Fitting a nanobody to a ferredoxin family protein

A phenylalanine stands out on one of this target's helices, offering a flat, greasy ring beside loops that carry cysteine, proline and glycine. The target is a ferredoxin family protein, and the binder is a nanobody, a single antibody domain whose recognition loops are called CDR1, CDR2 and CDR3.

Target sequence: MSEEKLYAGIPRREIPWYPRINYELCIGCGQCYNFCPHGVYEWDEEKDRPVVVNPYECVIGCVACGKICDQDAISFPKKEEINDLIKRLREKYAHEKGGSGPGG

Starting nanobody: EVQLVESGGGVVQPGGSLRLSCAASGSISDFEYHAWYRQAPGKQRELVALINSDGYERSADSVKGRFTISRVNAKDTVYLQMNSLRPEDTALYYCYMIRDNLYTDDDYWGQGTLVTVSS

Structure prediction before any mutation:
């Protein structure tokens, strides 16, 4: 089986749900890096700030790190836009799943 | 829909203790972030303590060492143990939770429970 991570039969990499950091607002407090249990962030020791290195480990729909950021430096895509994208992708991969697509 | 109901507030003398409870009407295992906030008269709402789904917890500097947040998934409840209370801890305390869901509201607030610390 492919090592590709799936979300509801969709390759996870096709769903752009992950935190985006506004470094003009970020103060390098480390709360997001320390809070997230999914390994989304690493720490940049040269710049003393968080970096999103594993964006596709972010749980789709999760906004917790953005809510804990006191500087409002972390943003996510609009949920409606991601829902619309997922609907289109479900249709694309439903035919492949029902025919000859990857298992799941 | 999940509803949050805080309890345990009241009047206490300085140095006393209270334990706040936040009971959820549904499972809290779907929530990534649980917190207590407080708002004193004339001040902005501030984070008091937080706990994530893996048990990482953090408290605000003003309450560090005195307040402890915990969660008990079997009871669908989050607690705030408040020790060594001071008059400046007087505030309306709110429970707050964030759900991982693309289809519903991101977060939920309780109505608040009042804590008054006075001699």

Residues are numbered sequentially along each chain, not by an antibody convention. Every structure and verdict here comes from computed predictions of the interface, not from measured affinities.

In the starting model, the nanobody's Tyr33 and Leu50 rest against that phenylalanine, the target's Phe35. CDR3 supplies most of the remaining contacts, with Ile98 against the target's Ala64 and Lys67, and Leu102 in a largely hydrophobic pocket. Each round mutates the best design so far, the incumbent, and is judged against it.

What does E32V do in CDR1? Prediction: binding is essentially unchanged. The glutamate has no steady partner, whereas the smaller, nonpolar valine settles against the target's Cys62. Elsewhere, the nanobody's Leu102 loses its backbone hydrogen bond to the target's Asn83. The gain and loss may offset each other, and the starting design remains the incumbent.

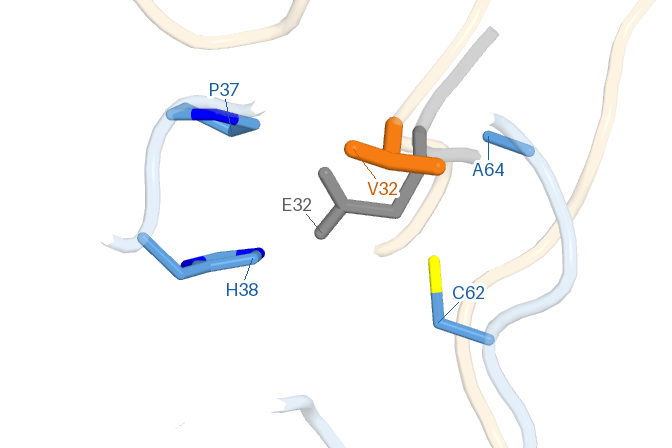
E32V near the target's Pro37, His38, Cys62 and Ala64, with the old side chain gray, the new one orange and target residues blue. The close-ups each come from a single predicted structure, whose polar contacts are dashed; the text goes by what most predictions agree on, which may be fewer bonds.

How do Y96Q, N101W and L102E fare together in CDR3? Prediction: binding is reduced, and the complex can no longer be modelled with confidence. In the incumbent, Tyr96 grazes the target's Lys67 and Asn101 makes a backbone hydrogen bond to its Lys79. Leu102 nestles among the target's Trp17, Ile60, Gly61, Lys79, Ile82 and Asn83. Burying a charged glutamate there is plausibly costly, though the three mutations cannot be separated.

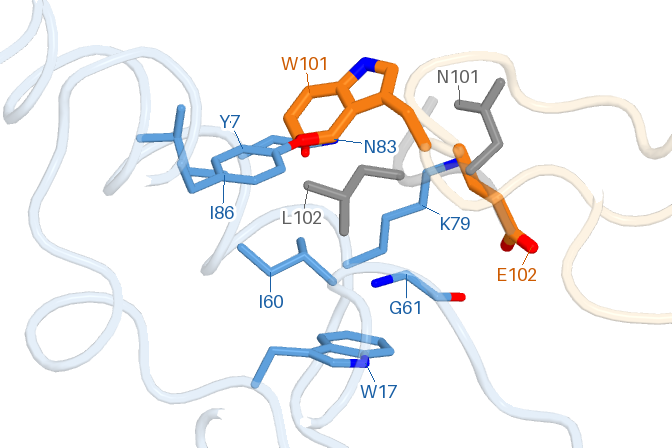
L102E and N101W with the target's Trp17, Ile60, Gly61, Lys79 and Asn83.

What happens with I98V, also in CDR3? Prediction: this mutation diminishes binding and leaves no reliable pose. Isoleucine lies against the target's Ala64 and Lys67, and valine is just one carbon shorter. That carbon may be needed to reach the helix, particularly since alanine has so little side chain with which to meet it.

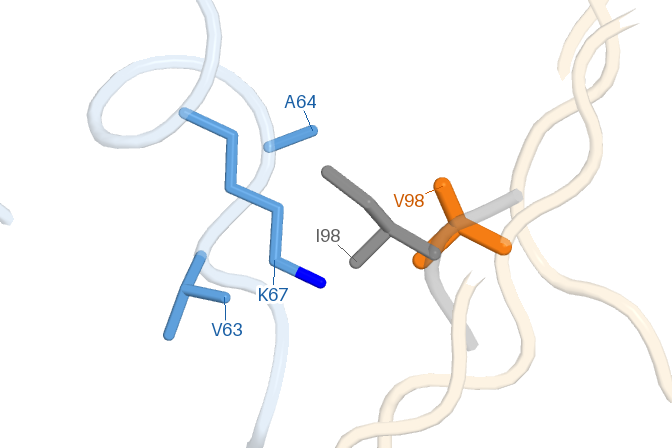
I98V beside the target's Val63, Ala64 and Lys67.

Where does L102F leave the design? Prediction: binding is reduced, with no dependable docking. Phenylalanine is hydrophobic like leucine, but its ring is larger and rigid. The likely inference is that the pocket around the target's Ile60, Gly61 and Ile82 selects for shape as well as greasiness.

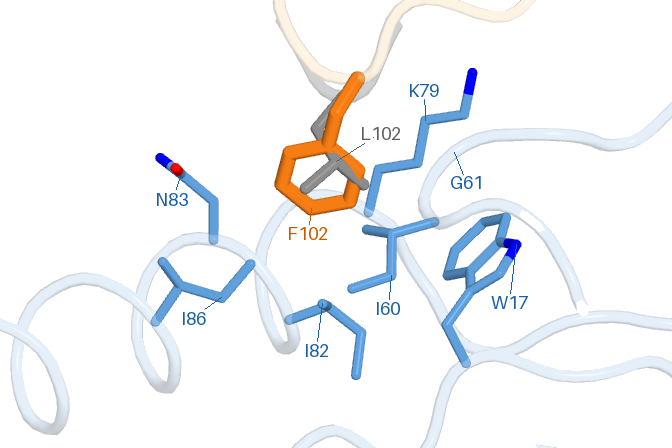
L102F among the target's Trp17, Ile60, Gly61, Ile82 and Asn83.

What about N52Q in CDR2, combined with D100N and L102H in CDR3? Prediction: the trio weakens binding, and its placement is uncertain. Before the mutations, Asn52 only brushes the target's Pro37, and Asp100 sits against its Cys62. The variant lengthens the first, neutralizes the second and replaces the pocket leucine with a polar ring. Histidine is a reasonable suspect, but it is not tested alone.

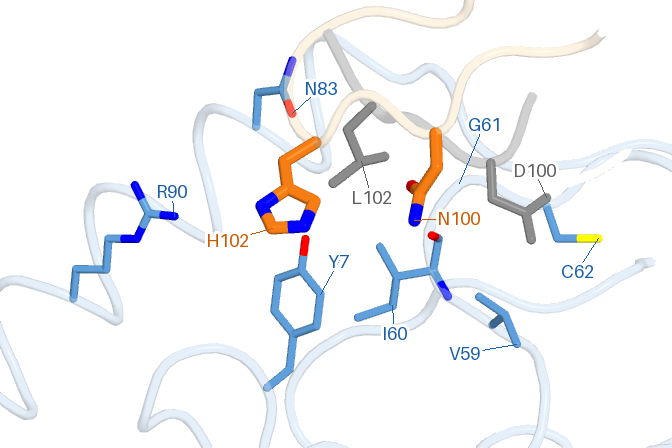
L102H and D100N near the target's Ile60, Gly61, Cys62 and Asn83.

How does the nanobody respond to Y33E in CDR1? Prediction: binding is reduced, and no convincing complex emerges. The tyrosine covers the target's Phe35 and Ala64, both nonpolar. Glutamate removes the broad ring and brings a charge that neither can pair with, which probably explains the loss.

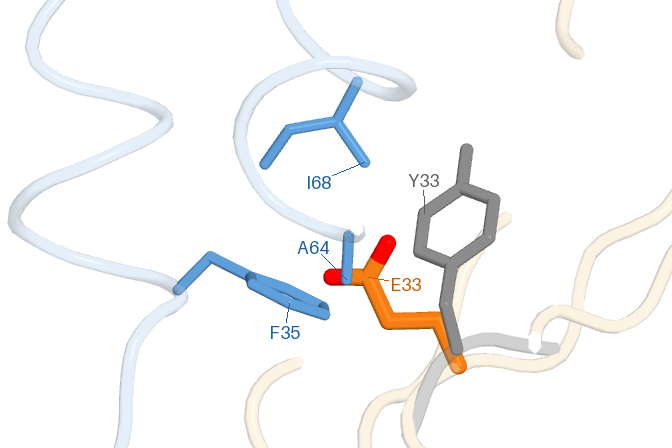
Y33E with the target's Phe35, Ala64 and Ile68.

What comes of L50V and Y56F in CDR2, along with Y96F in CDR3? Prediction: binding stays about level. Val50 keeps leucine's contact with the target's Phe35. Phe56 leans on the target's Pro37, where tyrosine had no stable contact, and Phe96 grazes Phe35 instead of Lys67. The nanobody's framework Tyr37 also picks up the target's Ile68. These conservative swaps seem to rearrange nonpolar contacts without net benefit, so none is carried forward.

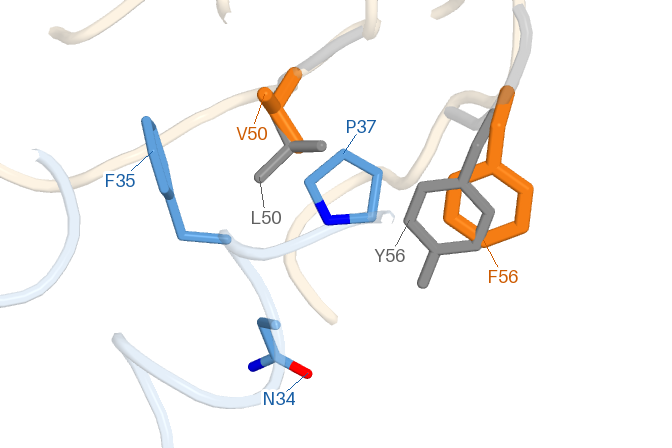
Y56F and L50V near the target's Asn34, Phe35 and Pro37, with the old binder laid onto the new pose.

What is the effect of Y103E in CDR3? Prediction: binding is effectively unchanged. Tyrosine rests on the target's Asn83, while glutamate finds no lasting partner. That contact therefore looks dispensable, and the position may be exposed enough to leave a charge in water. The incumbent keeps its tyrosine.

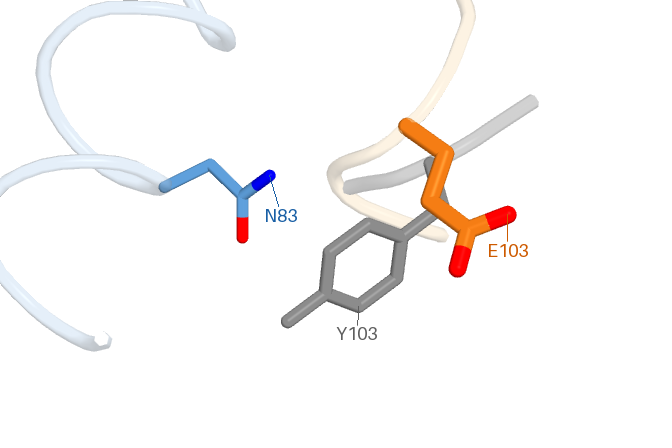
Y103E beside the target's Asn83.

And N101Y, in the same loop? Prediction: binding is diminished, and the model cannot settle on a pose. Asn101 bonds to the target's Lys79 through backbone, which tyrosine could do in principle, so the contact alone does not explain the result. Asparagine readily adopts tight turn geometries, and a bulky ring may disturb the loop just ahead of Leu102.

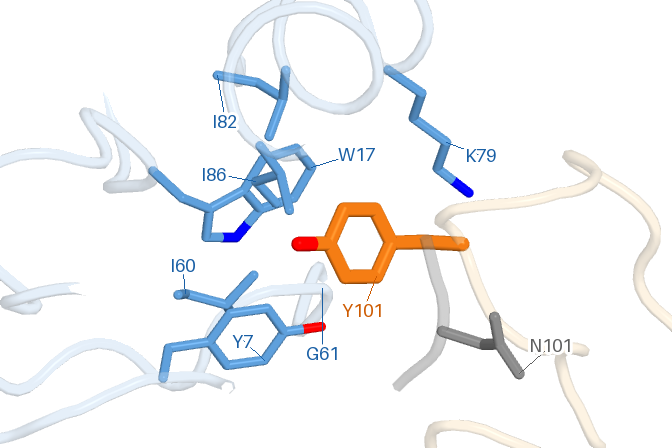
N101Y with the target's Trp17, Ile60, Gly61, Lys79 and Ile82.

How does L102I compare? Prediction: there is no clear change in binding. Isoleucine retains the contacts with the target's Trp17, Ile60, Gly61, Lys79 and Ile82, although it gives up both the packing and the backbone hydrogen bond with Asn83. A branched aliphatic side chain of the same size apparently fills the pocket well enough. With nothing gained, leucine stays.

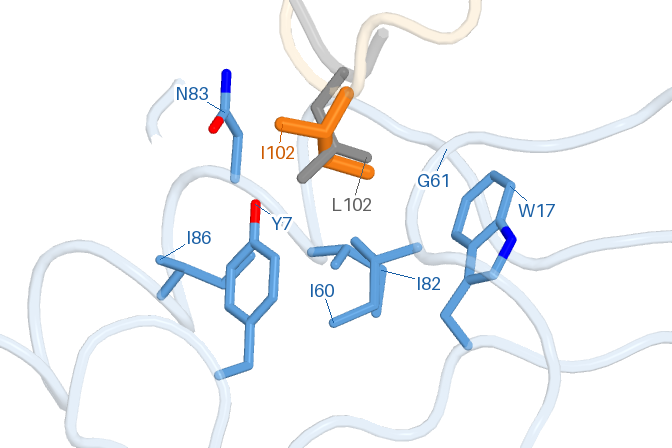
L102I among the target's Trp17, Ile60, Gly61, Ile82 and Asn83.

What does L102Y do at that position? Prediction: binding is reduced, without a trustworthy pose. Where leucine fits between the target's Ile60 and Ile82, tyrosine brings a rigid ring and a hydroxyl that needs a partner. Since phenylalanine also loses, the ring itself is the likelier problem.

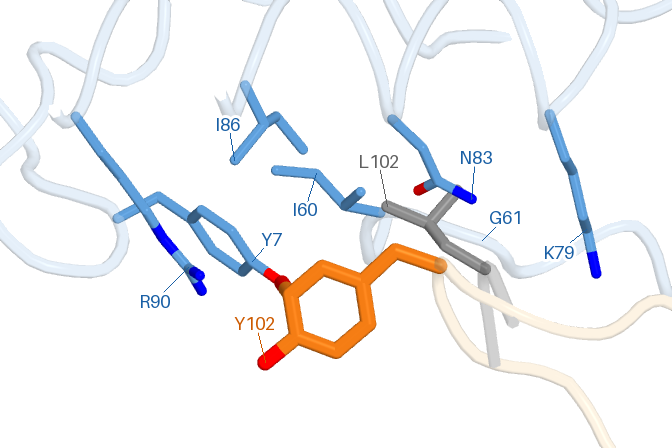
L102Y near the target's Ile60, Gly61, Lys79, Asn83 and Ile86.

How does L102W fare? Prediction: tryptophan also diminishes binding and leaves the docking unresolved. It is the bulkiest replacement for leucine's contacts around the target's Ile60 and Ile82. Taken together, the variants suggest a pocket with room for a compact aliphatic group but not for an aromatic one.

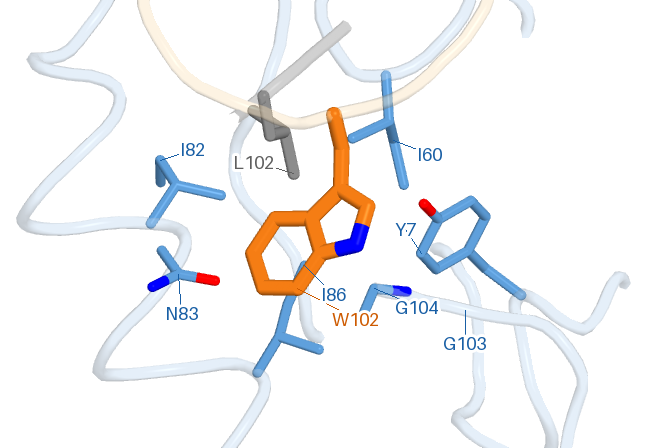
L102W near the target's Tyr7, Ile60, Ile82, Asn83 and Ile86.

What follows from E57I in CDR2? Prediction: this mutation boosts binding by a large margin. Neither glutamate nor isoleucine holds a steady contact with the target, so the effect appears indirect. The neighboring Arg58 gains a hydrogen bond to the backbone of the target's Cys36, and the nanobody's framework Arg45 gains a backbone hydrogen bond to the target's Gln31. Isoleucine favors an extended backbone and may help position Arg58, or removing the negative charge may free that arginine. The E57I design becomes the incumbent.

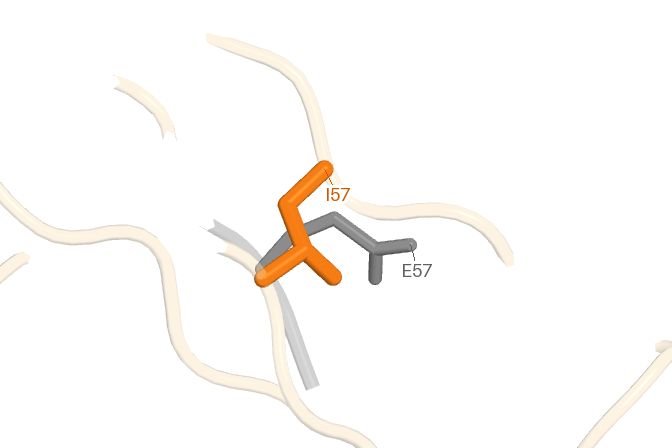
E57I, with the old binder laid onto the new pose and no target residue close enough to draw.

What do H34D in CDR1 and R99K and D100T in CDR3 do together? Prediction: binding is improved. Nanobody positions 34 and 99 have no steady target contact before or after. In the incumbent, Asp100 touches the target's Cys62 and Val63, hydrogen bonds to the backbone of Val63 and Ala64, and forms a salt bridge with Lys67. Thr100 keeps the Cys62 contact and bonds to the backbone of Gly61 and Val63, trading the salt bridge for a different grip on the main chain.

Elsewhere, the nanobody's Trp109 gains the target's Ile68, its Leu102 leaves the target's Trp17, and its Asp107 loses a salt bridge to the target's Lys67. Threonine's short reach may suit this stretch of backbone, but no single mutation can claim the credit. All three join E57I in the new incumbent.

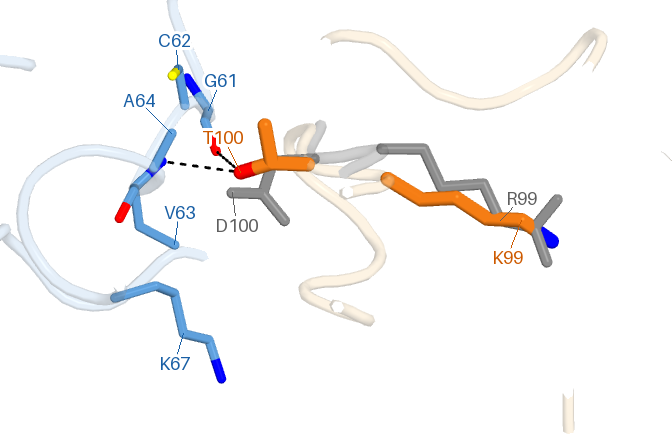
D100T and R99K near the target's Gly61, Cys62, Val63, Ala64 and Lys67.

What happens when R58V in CDR2 accompanies N101Y and Y103E in CDR3? Prediction: binding is sharply reduced, and no credible pose remains. The incumbent's Arg58 lies against the target's Cys36 and Pro37 and hydrogen bonds to the backbone of Asn34 and Cys36, which a valine side chain cannot do. Asn101 still has its backbone bond to the target's Lys79, while Tyr103 only skims Lys79 and Asn83. On the starting design, N101Y alone was harmful and Y103E neutral, so the arginine's loss need not be the only cause.

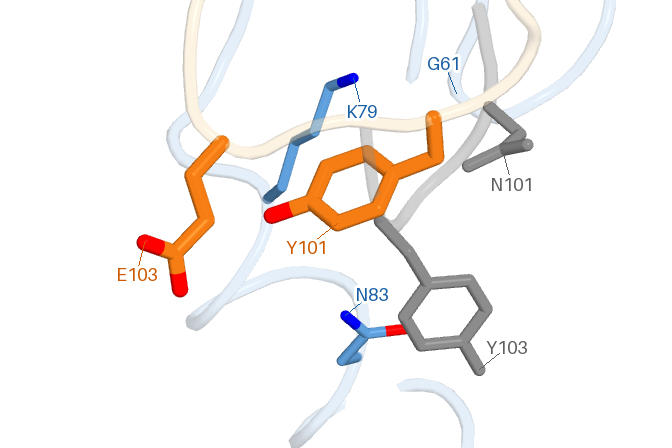
N101Y and Y103E with the target's Gly61, Lys79 and Asn83.

How does I98F play out in CDR3? Prediction: binding is reduced. The ring keeps isoleucine's contacts with the target's Ala64 and Lys67 and adds Val63, but the pose shifts. The nanobody's Glu32 meets the target's Ala64, and its Tyr33 moves onto Lys67 and Ile68, losing contact with Pro37 and Cys62 and a hydrogen bond to His38. Since valine also loses here, the position seems to act as a spacer for which isoleucine is a good size.

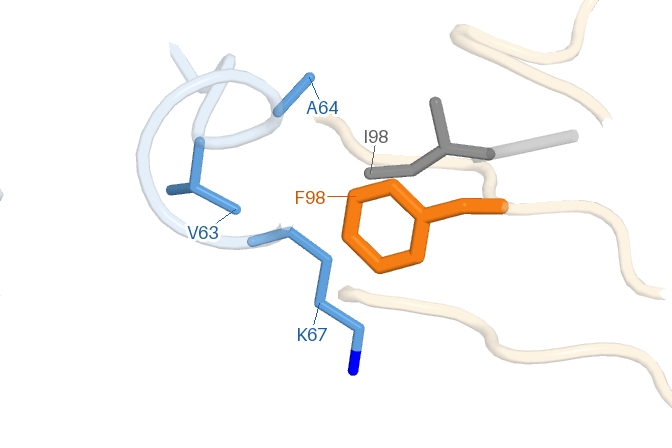
I98F beside the target's Val63, Ala64 and Lys67.

What does R58F do in CDR2? Prediction: it greatly diminishes binding. Phenylalanine cannot donate arginine's hydrogen bonds to the backbone of the target's Asn34 and Cys36, and it finds no steady contact at all. The nanobody shifts, and although its Tyr56 gains the target's Phe35, its Tyr33 loses Pro37 and His38 and its Tyr37 loses Ile68. This single mutation suggests that Arg58 anchors the surrounding interface.

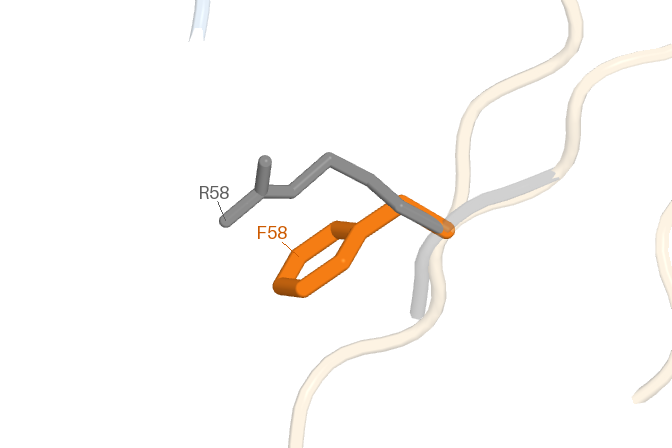
R58F, with the old binder laid onto the new pose and no target residue close enough to draw.

What about R58M in CDR2, with T100F and D105W in CDR3? Prediction: binding falls steeply, and the complex has no well-defined arrangement. Methionine has much of arginine's length but cannot replace its bonds to the target's backbone. Phenylalanine removes the hydroxyl with which Thr100 can engage the target's Gly61 and Val63. Asp105 touches the target's Val63, makes a backbone hydrogen bond to Lys67 and pairs with the charge of Lys79, a pairing tryptophan cannot keep. Each swap sacrifices polar chemistry, and their separate costs are unknown.

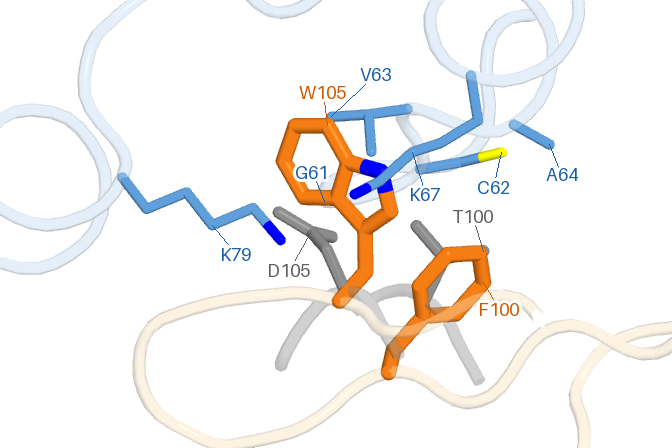
D105W and T100F with the target's Gly61, Cys62, Val63, Ala64, Lys67 and Lys79.

The best design overall carries H34D, E57I, R99K and D100T. Its predicted binding is greatly improved over the start, and its interface is modelled with confidence.

Final nanobody: EVQLVESGGGVVQPGGSLRLSCAASGSISDFEYDAWYRQAPGKQRELVALINSDGYIRSADSVKGRFTISRVNAKDTVYLQMNSLRPEDTALYYCYMIKTNLYTDDDYWGQGTLVTVSS

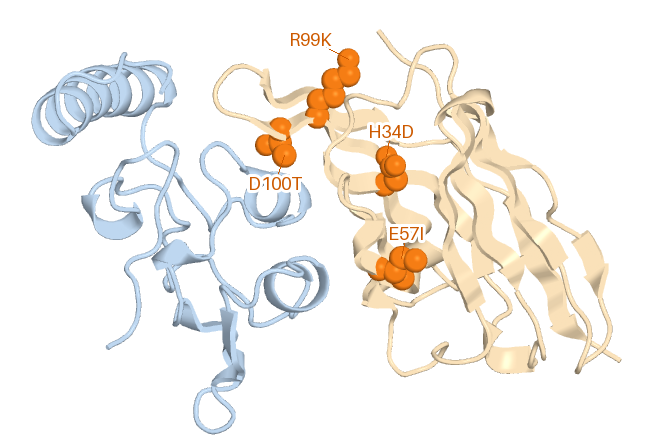
The whole final complex, with the target pale blue, the binder pale orange and side chains that differ from the start as orange spheres.

For this target, the predictions favor a binder that combines hydrogen bonds to backbone with closely sized nonpolar contacts. They favor arginine at nanobody position 58, reaching the backbone of the target's Asn34 and Cys36, with isoleucine rather than glutamate beside it at 57. The nanobody's Tyr33 covers the target's Phe35, Pro37, Cys62 and Ala64 and bonds to His38, while its Leu50 and Tyr96 add to the packing on Phe35.

In CDR3, the predictions favor isoleucine at 98 against the target's Ala64 and Lys67, asparagine at 101, and leucine or isoleucine at 102 in the pocket by the target's Ile60 and Ile82. A small polar residue at 100 and an acidic one at 105 fit the modelled contacts, though neither is tested alone. The changes to avoid are rings at 102, tyrosine at 101, a smaller or bulkier residue at 98, glutamate at 33, and a hydrophobic substitute for Arg58.